Researcher: The target is antibiotic biosynthesis monooxygenase from Burkholderia: MSKQYVVATITADPRHVAAVEDALLAAVPAVRNEDGCEQYELHRHRDASHRFTMIERWRDEHALHVHGEAPAFQTLARALDGKATLQVVLLEKLI

The starting nanobody, numbered sequentially along its chain, is: EVQLLESGGGEVQPGGSLRLSCAASGFTLRLYQMSWYRQAPGKQREWVSYITFNGYTNYAESVKGRFTISRDNAKNTLYLQMSSLRAEDTAVYYCAKGADPGTVNFLRDGPAVWGQGTLVTVKP

Computed backbone of the complex, before any changes:
């Protein structure tokens, strides 16, 4: 079982950028407390203020799977409903 | 070739239950957001429910507590369990596939691929 490296990009509907940012900020402390969460860092795109990227590392595949079902993600998903899209990319670390 | 084949529709009494199935081929269902929509005669197609690639589910207010979306990834099949059915639930129900793997669309706009639908009739 290997570490899971994840980049999640959130694109907010322009009418809801502040609400999306607030929901993402609120999620960070809760997700950082989840078992197996090693990195969970929220970024705003410099050239697109309605876009955010979460840079993540999880101990293993199971920890990442549990995160997707956990209360913190469910709360975030409810807050983002009607307001954003999310693209998740799994990465292999080369160096 | 991506295909979605709905089944399980039929006639039912008010208060009854039905389970719709959507057999998917040509792609791995687990990797995509999957949705149910419905269209009543003379009305626009409306969103009913989605399940995201990572398992989050949501429902239109009109069906919350009565309908349950689920999937069986081993069978590559999406389900909609409908209970406490009402006359206003009468519609053609469509299974829909999101455009890209690993994408969650909370905006509920534009699935990429549609099935042909299965008719559900709730008798008056």

Modeller: Every structure and binding outcome here is a computational prediction, not a measurement.

Researcher: The first mutant combines Y56→F, G102→A, T103→V and R108→K. In the parent, Y56 lies against target Q74 and A77, G102 pairs backbones with target V88, T103 hydrogen-bonds to target Q87, and R108 forms a salt bridge with target D81. What happens?

Modeller: The set is predicted to be harmless but no gain, so the parent stays. F56 adds target F73, A102 and V103 rest against their existing partners, and K108 keeps the bridge. Hydrogen bonds from binder positions 50, 101 and 103 disappear, perhaps offsetting the added packing.

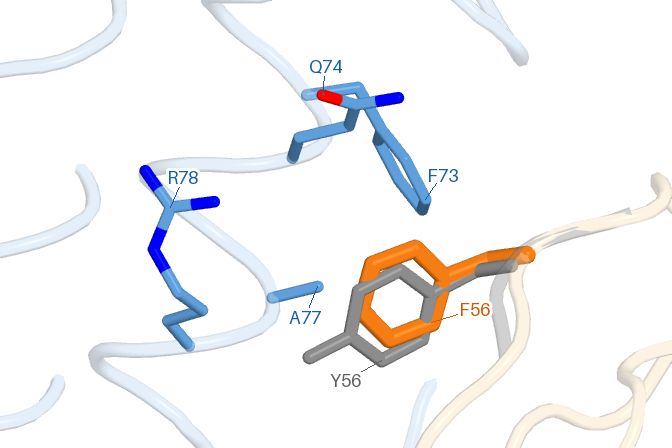
Y56→F, with the old side chain gray, the new one orange, and target F73, Q74, A77 and R78 blue. In every panel, a dashed line is a polar contact in that particular model; only those that persist from model to model count as bonds in the text.

Researcher: What about L107→Y? The leucine lies along target G82 through T85.

Modeller: The score is about level, and leucine stays. Tyrosine reaches target D13 and hydrogen-bonds to the target backbone at D13 and K83, while binder Y50 loses its bond to target D81. Extra contacts need not improve a design.

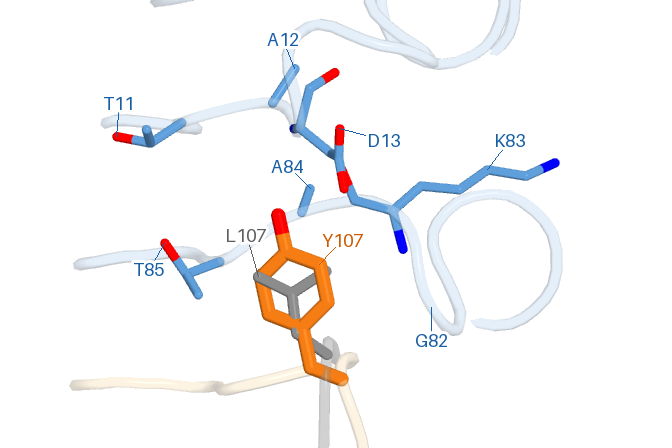
L107→Y beside target D13 and G82 through T85.

Researcher: Binder F53 touches target V88. How does F53→W fare?

Modeller: It is expected to hurt. The mutant has no reliable placement on the target, so any difficulty fitting the larger ring is conjecture.

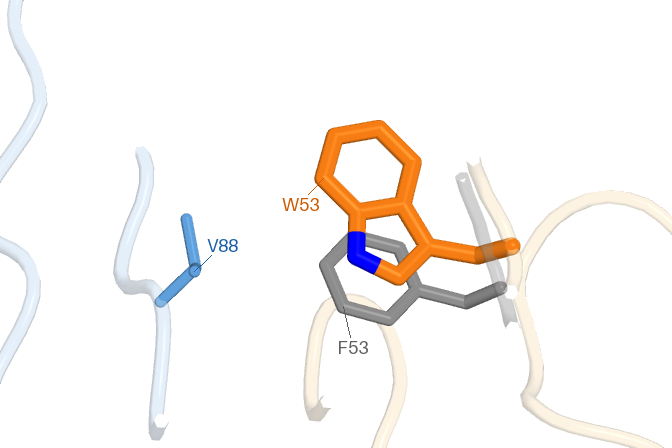
F53→W beside target V88.

Researcher: Next come Y56→L, F106→I, L107→I and R108→K. F106 nestles among target A77, L80, D81 and A84 and pairs backbones with target G82 and A84. The others meet the target's helix, its G82–T85 stretch and its D81, respectively.

Modeller: This mutant is far inferior by the score, and its binding mode is uncertain. Losing both aromatic rings may remove important packing, but no swap can be blamed individually.

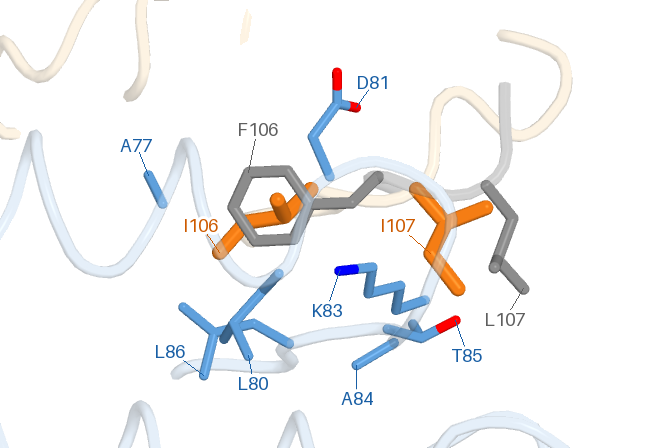
F106→I and L107→I near target A77, L80, D81 and K83 through L86.

Researcher: And R108→S alone, at the salt bridge to target D81?

Modeller: That is computed to be unfavorable, with no dependable pose. Serine is short and uncharged, so loss of the bridge is a likely cause.

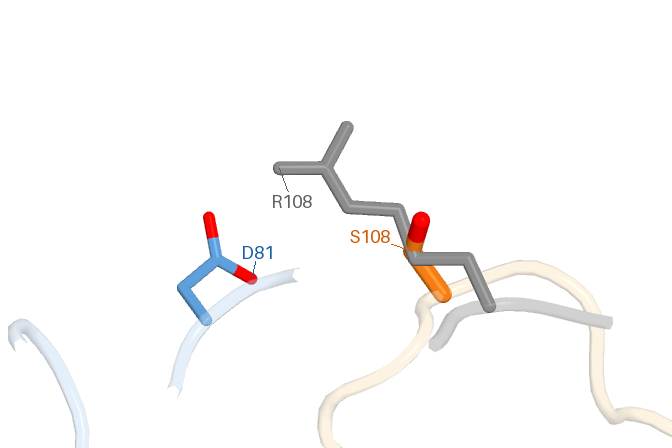
R108→S beside target D81.

Researcher: What does F53→V do where the ring meets target V88?

Modeller: The swap is predicted to be harmful. Valine makes no lasting target contact, probably for lack of reach. Together with the tryptophan result, this suggests phenylalanine's size suits the spot.

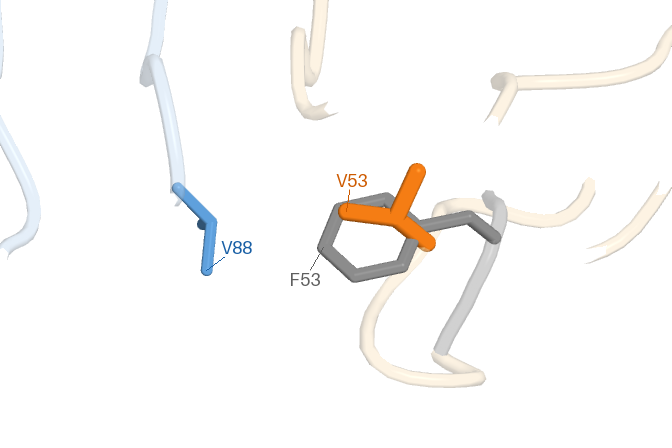
F53→V beside target V88.

Researcher: N58→Y and T103→Q change the hydrogen-bond partners of target D81 and Q87, respectively. What is the result?

Modeller: The pair is expected to hurt badly. No trustworthy complex emerges. Larger side chains may not fit where short polar ones bonded, though either swap could be responsible.

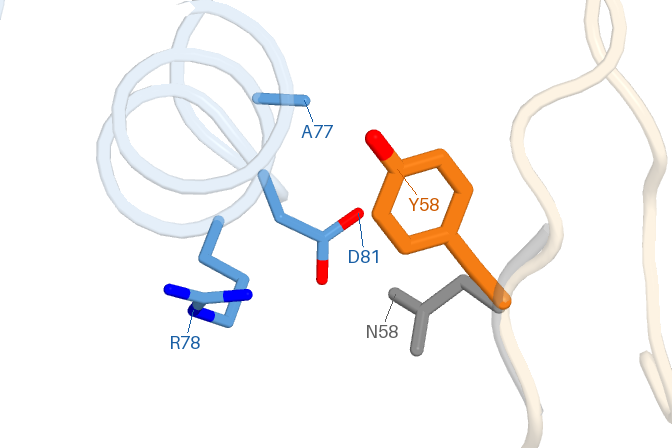
N58→Y laid onto the parent's pose, near target A77, R78 and D81.

Researcher: How about N54→Y with G102→E? N54 touches target F73, and G102 bonds to the backbone of target V88.

Modeller: Together they are computed to be strongly unfavorable, and the pose is unresolved. Tyrosine might crowd the site, or glutamate might put a charge against a nonpolar surface.

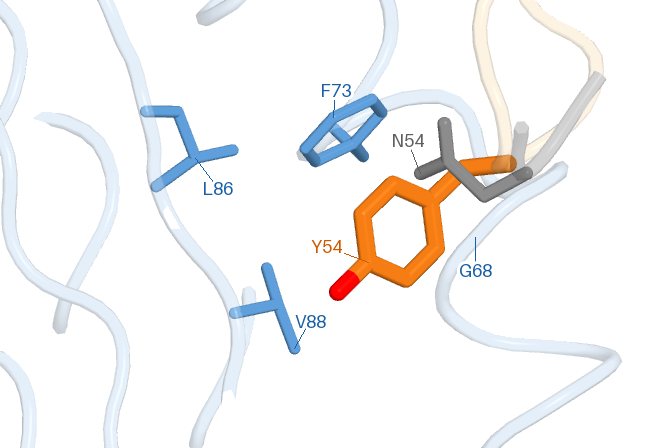
N54→Y laid onto the parent's pose, near target G68, F73, L86 and V88.

Researcher: Consider Y50→H, F53→K, T103→D and R108→Y. Y50 and R108 both engage target D81, F53 meets target V88, and T103 bonds to target Q87.

Modeller: By the score, this mutant is greatly inferior, and it cannot be placed with confidence. It gives up a salt-bridging charge and a hydrophobic ring at once, and either loss could contribute.

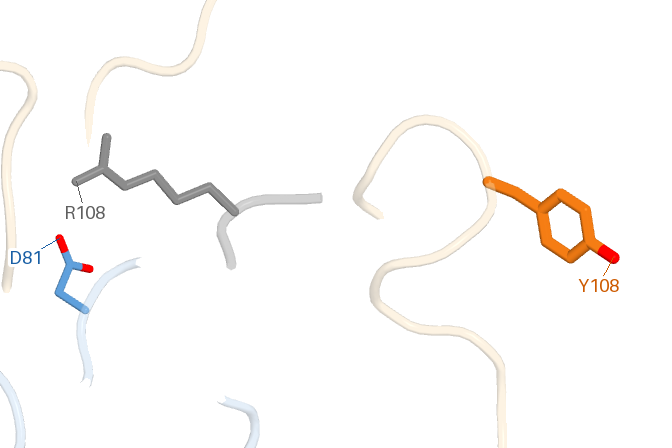
R108→Y laid onto the parent's pose, beside target D81.

Researcher: What of N58→R, where the asparagine hydrogen-bonds to target D81?

Modeller: It is predicted to be harmful. Arginine lies against target D81 and forms a salt bridge with it, so the contacts do not explain the decline. The starting design remains the parent.

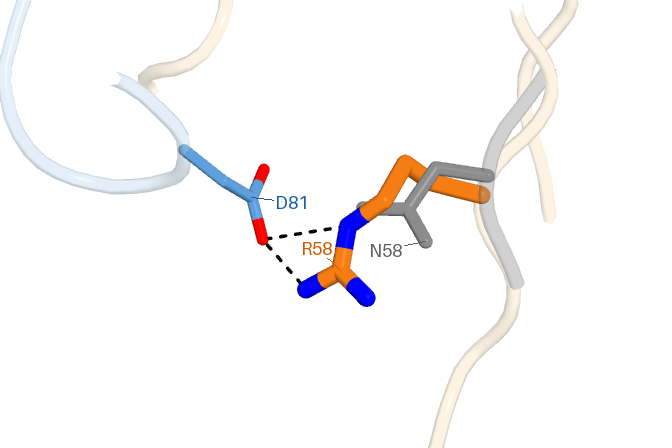
N58→R beside target D81.

Researcher: Binder V104 touches target L86 and pairs backbones with it. What follows from V104→I?

Modeller: This mutant is far superior by the score and becomes the parent. Isoleucine keeps both interactions and also reaches target F73. Its extra carbon probably fills hydrophobic space between the target's strand and helix, while its branched shape still suits strand pairing.

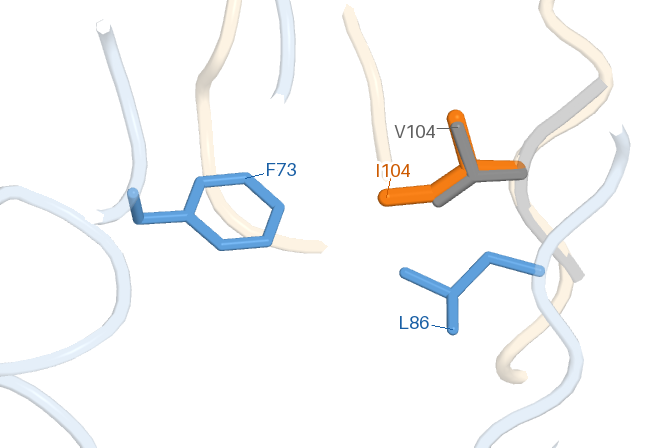
V104→I beside target F73 and L86.

Researcher: On that parent come G102→F and N105→D. G102 has only its backbone bond to target V88, and N105 rests against target T85.

Modeller: The pair is expected to help, and both swaps carry forward. F102 keeps the backbone bond and adds packing against target V88, while D105 only grazes target A84 and T85. The ring's nonpolar contact is a plausible reason, but neither swap appears alone.

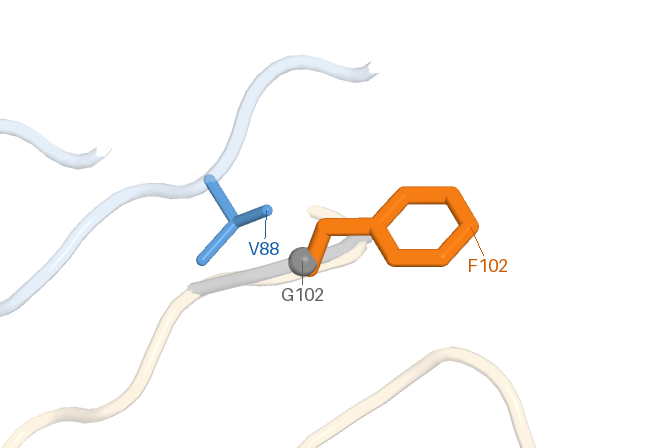
G102→F beside target V88.

Researcher: Does A112→D matter? The alanine has no persistent contact with the target.

Modeller: It is computed to be neutral, leaving the parent unchanged. Aspartate makes no persistent contact either, which may be why.

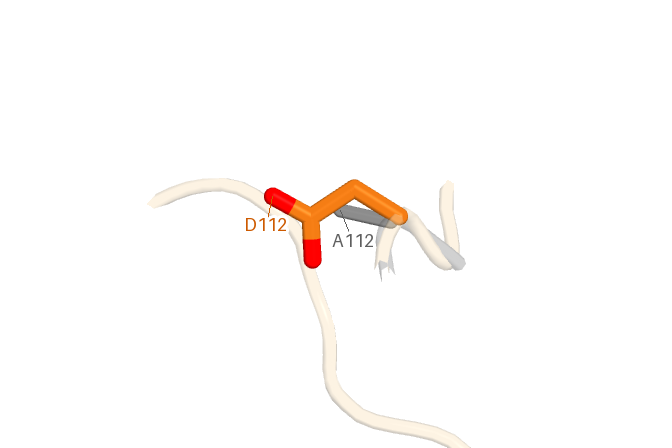
A112→D, with no target residue close enough to show.

Researcher: Then F106→K, at the ring that sits among target A77, L80, D81 and A84?

Modeller: That is predicted to be very harmful, and no convincing pose remains. Although target D81 is acidic, the site probably needs a broad nonpolar side chain more than a positive charge.

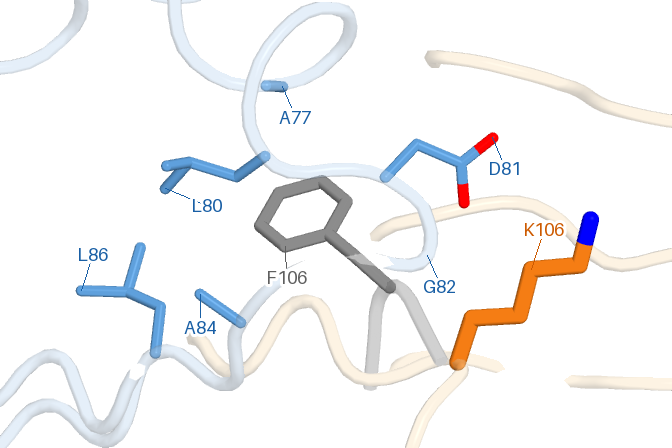
F106→K among target A77, L80, D81, G82, A84 and L86.

Researcher: T52→A, D100→E, P111→I and A112→D all change residues without stable target contacts. How do they do together?

Modeller: The combination is computed to be favorable and becomes the parent. None of the new residues holds a target contact, while binder I104 stops packing against target L86, and binder L107 against target T85. The contacts do not explain the gain; an effect on loop shape is one possibility.

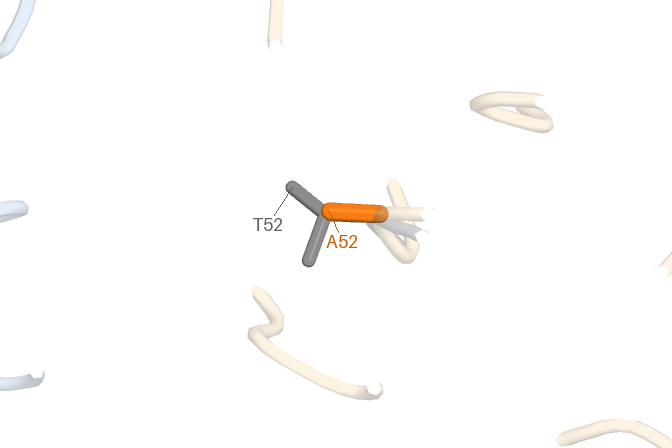
T52→A, with no target residue near enough to draw.

Researcher: Binder Y56 now covers target F73, Q74 and A77. What about Y56→A?

Modeller: The mutant is inferior by the score, so tyrosine stays. Alanine retains only target F73, although binder N54 picks up target G68. The ring's wider coverage of the helix probably matters.

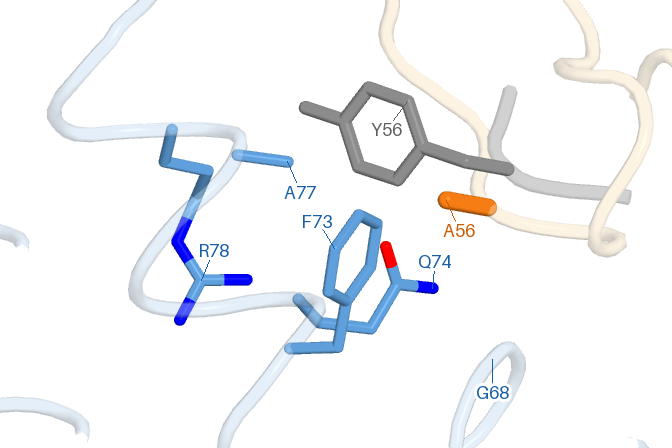
Y56→A near target G68, F73, Q74, A77 and R78.

Researcher: And F106→Y with L107→G? F106 occupies the site around target L80, and L107 lies along target G82, K83 and A84.

Modeller: These swaps are expected to hurt severely and are not kept. Y106 preserves the old ring's contacts, but G107 merely brushes target G82 and A84. Binder D105 loses target T85, while binder T103 and I104 gain packing against target Q87 and L86. Lost leucine packing and a looser backbone may be responsible, though a cost from tyrosine's hydroxyl cannot be excluded.

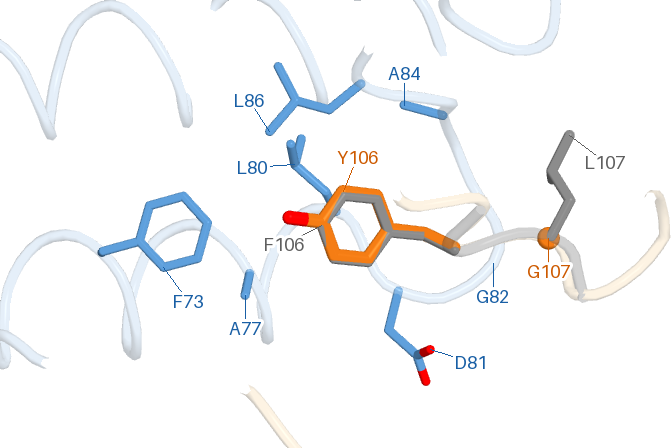
F106→Y and L107→G near target A77, L80, D81, G82 and A84.

Researcher: Which design is best overall?

Modeller: The one carrying T52→A, D100→E, G102→F, V104→I, N105→D, P111→I and A112→D. It is far superior to the start by the score, and its interface is confidently predicted. Its sequence is: EVQLLESGGGEVQPGGSLRLSCAASGFTLRLYQMSWYRQAPGKQREWVSYIAFNGYTNYAESVKGRFTISRDNAKNTLYLQMSSLRAEDTAVYYCAKGAEPFTIDFLRDGIDVWGQGTLVTVKP

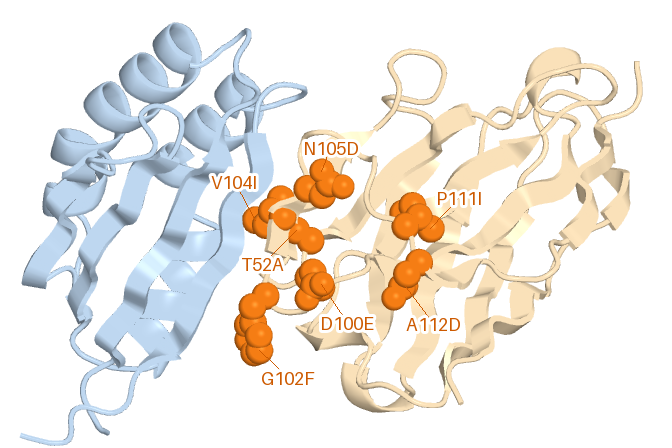
The final complex, with the target pale blue, the binder pale orange, and side chains that differ from the start as orange spheres.

Researcher: What does this target want from a binder?

Modeller: The predictions favor a CDR3 loop running along the target's strand, with binder positions 102, 104 and 106 making backbone hydrogen bonds to target V88, L86, A84 and G82. Hydrophobic side chains build on that pairing. Isoleucine at 104, reaching target F73, is the clearest single gain. Phenylalanine is favored at 106, and a large residue such as leucine or tyrosine at 107. Phenylalanine at 102 is favored too, though only in a change shared with aspartate at 105.

Around that core, the predictions favor CDR2 rings, with phenylalanine at 53 against target V88 and an aromatic residue at 56 over the helix. For target D81, they favor asparagine at binder 58 and a positive side chain at 108.

They disfavor lysine at 106, serine at 108, arginine at 58, alanine at 56, tryptophan or valine at 53, and tyrosine at 106 combined with glycine at 107.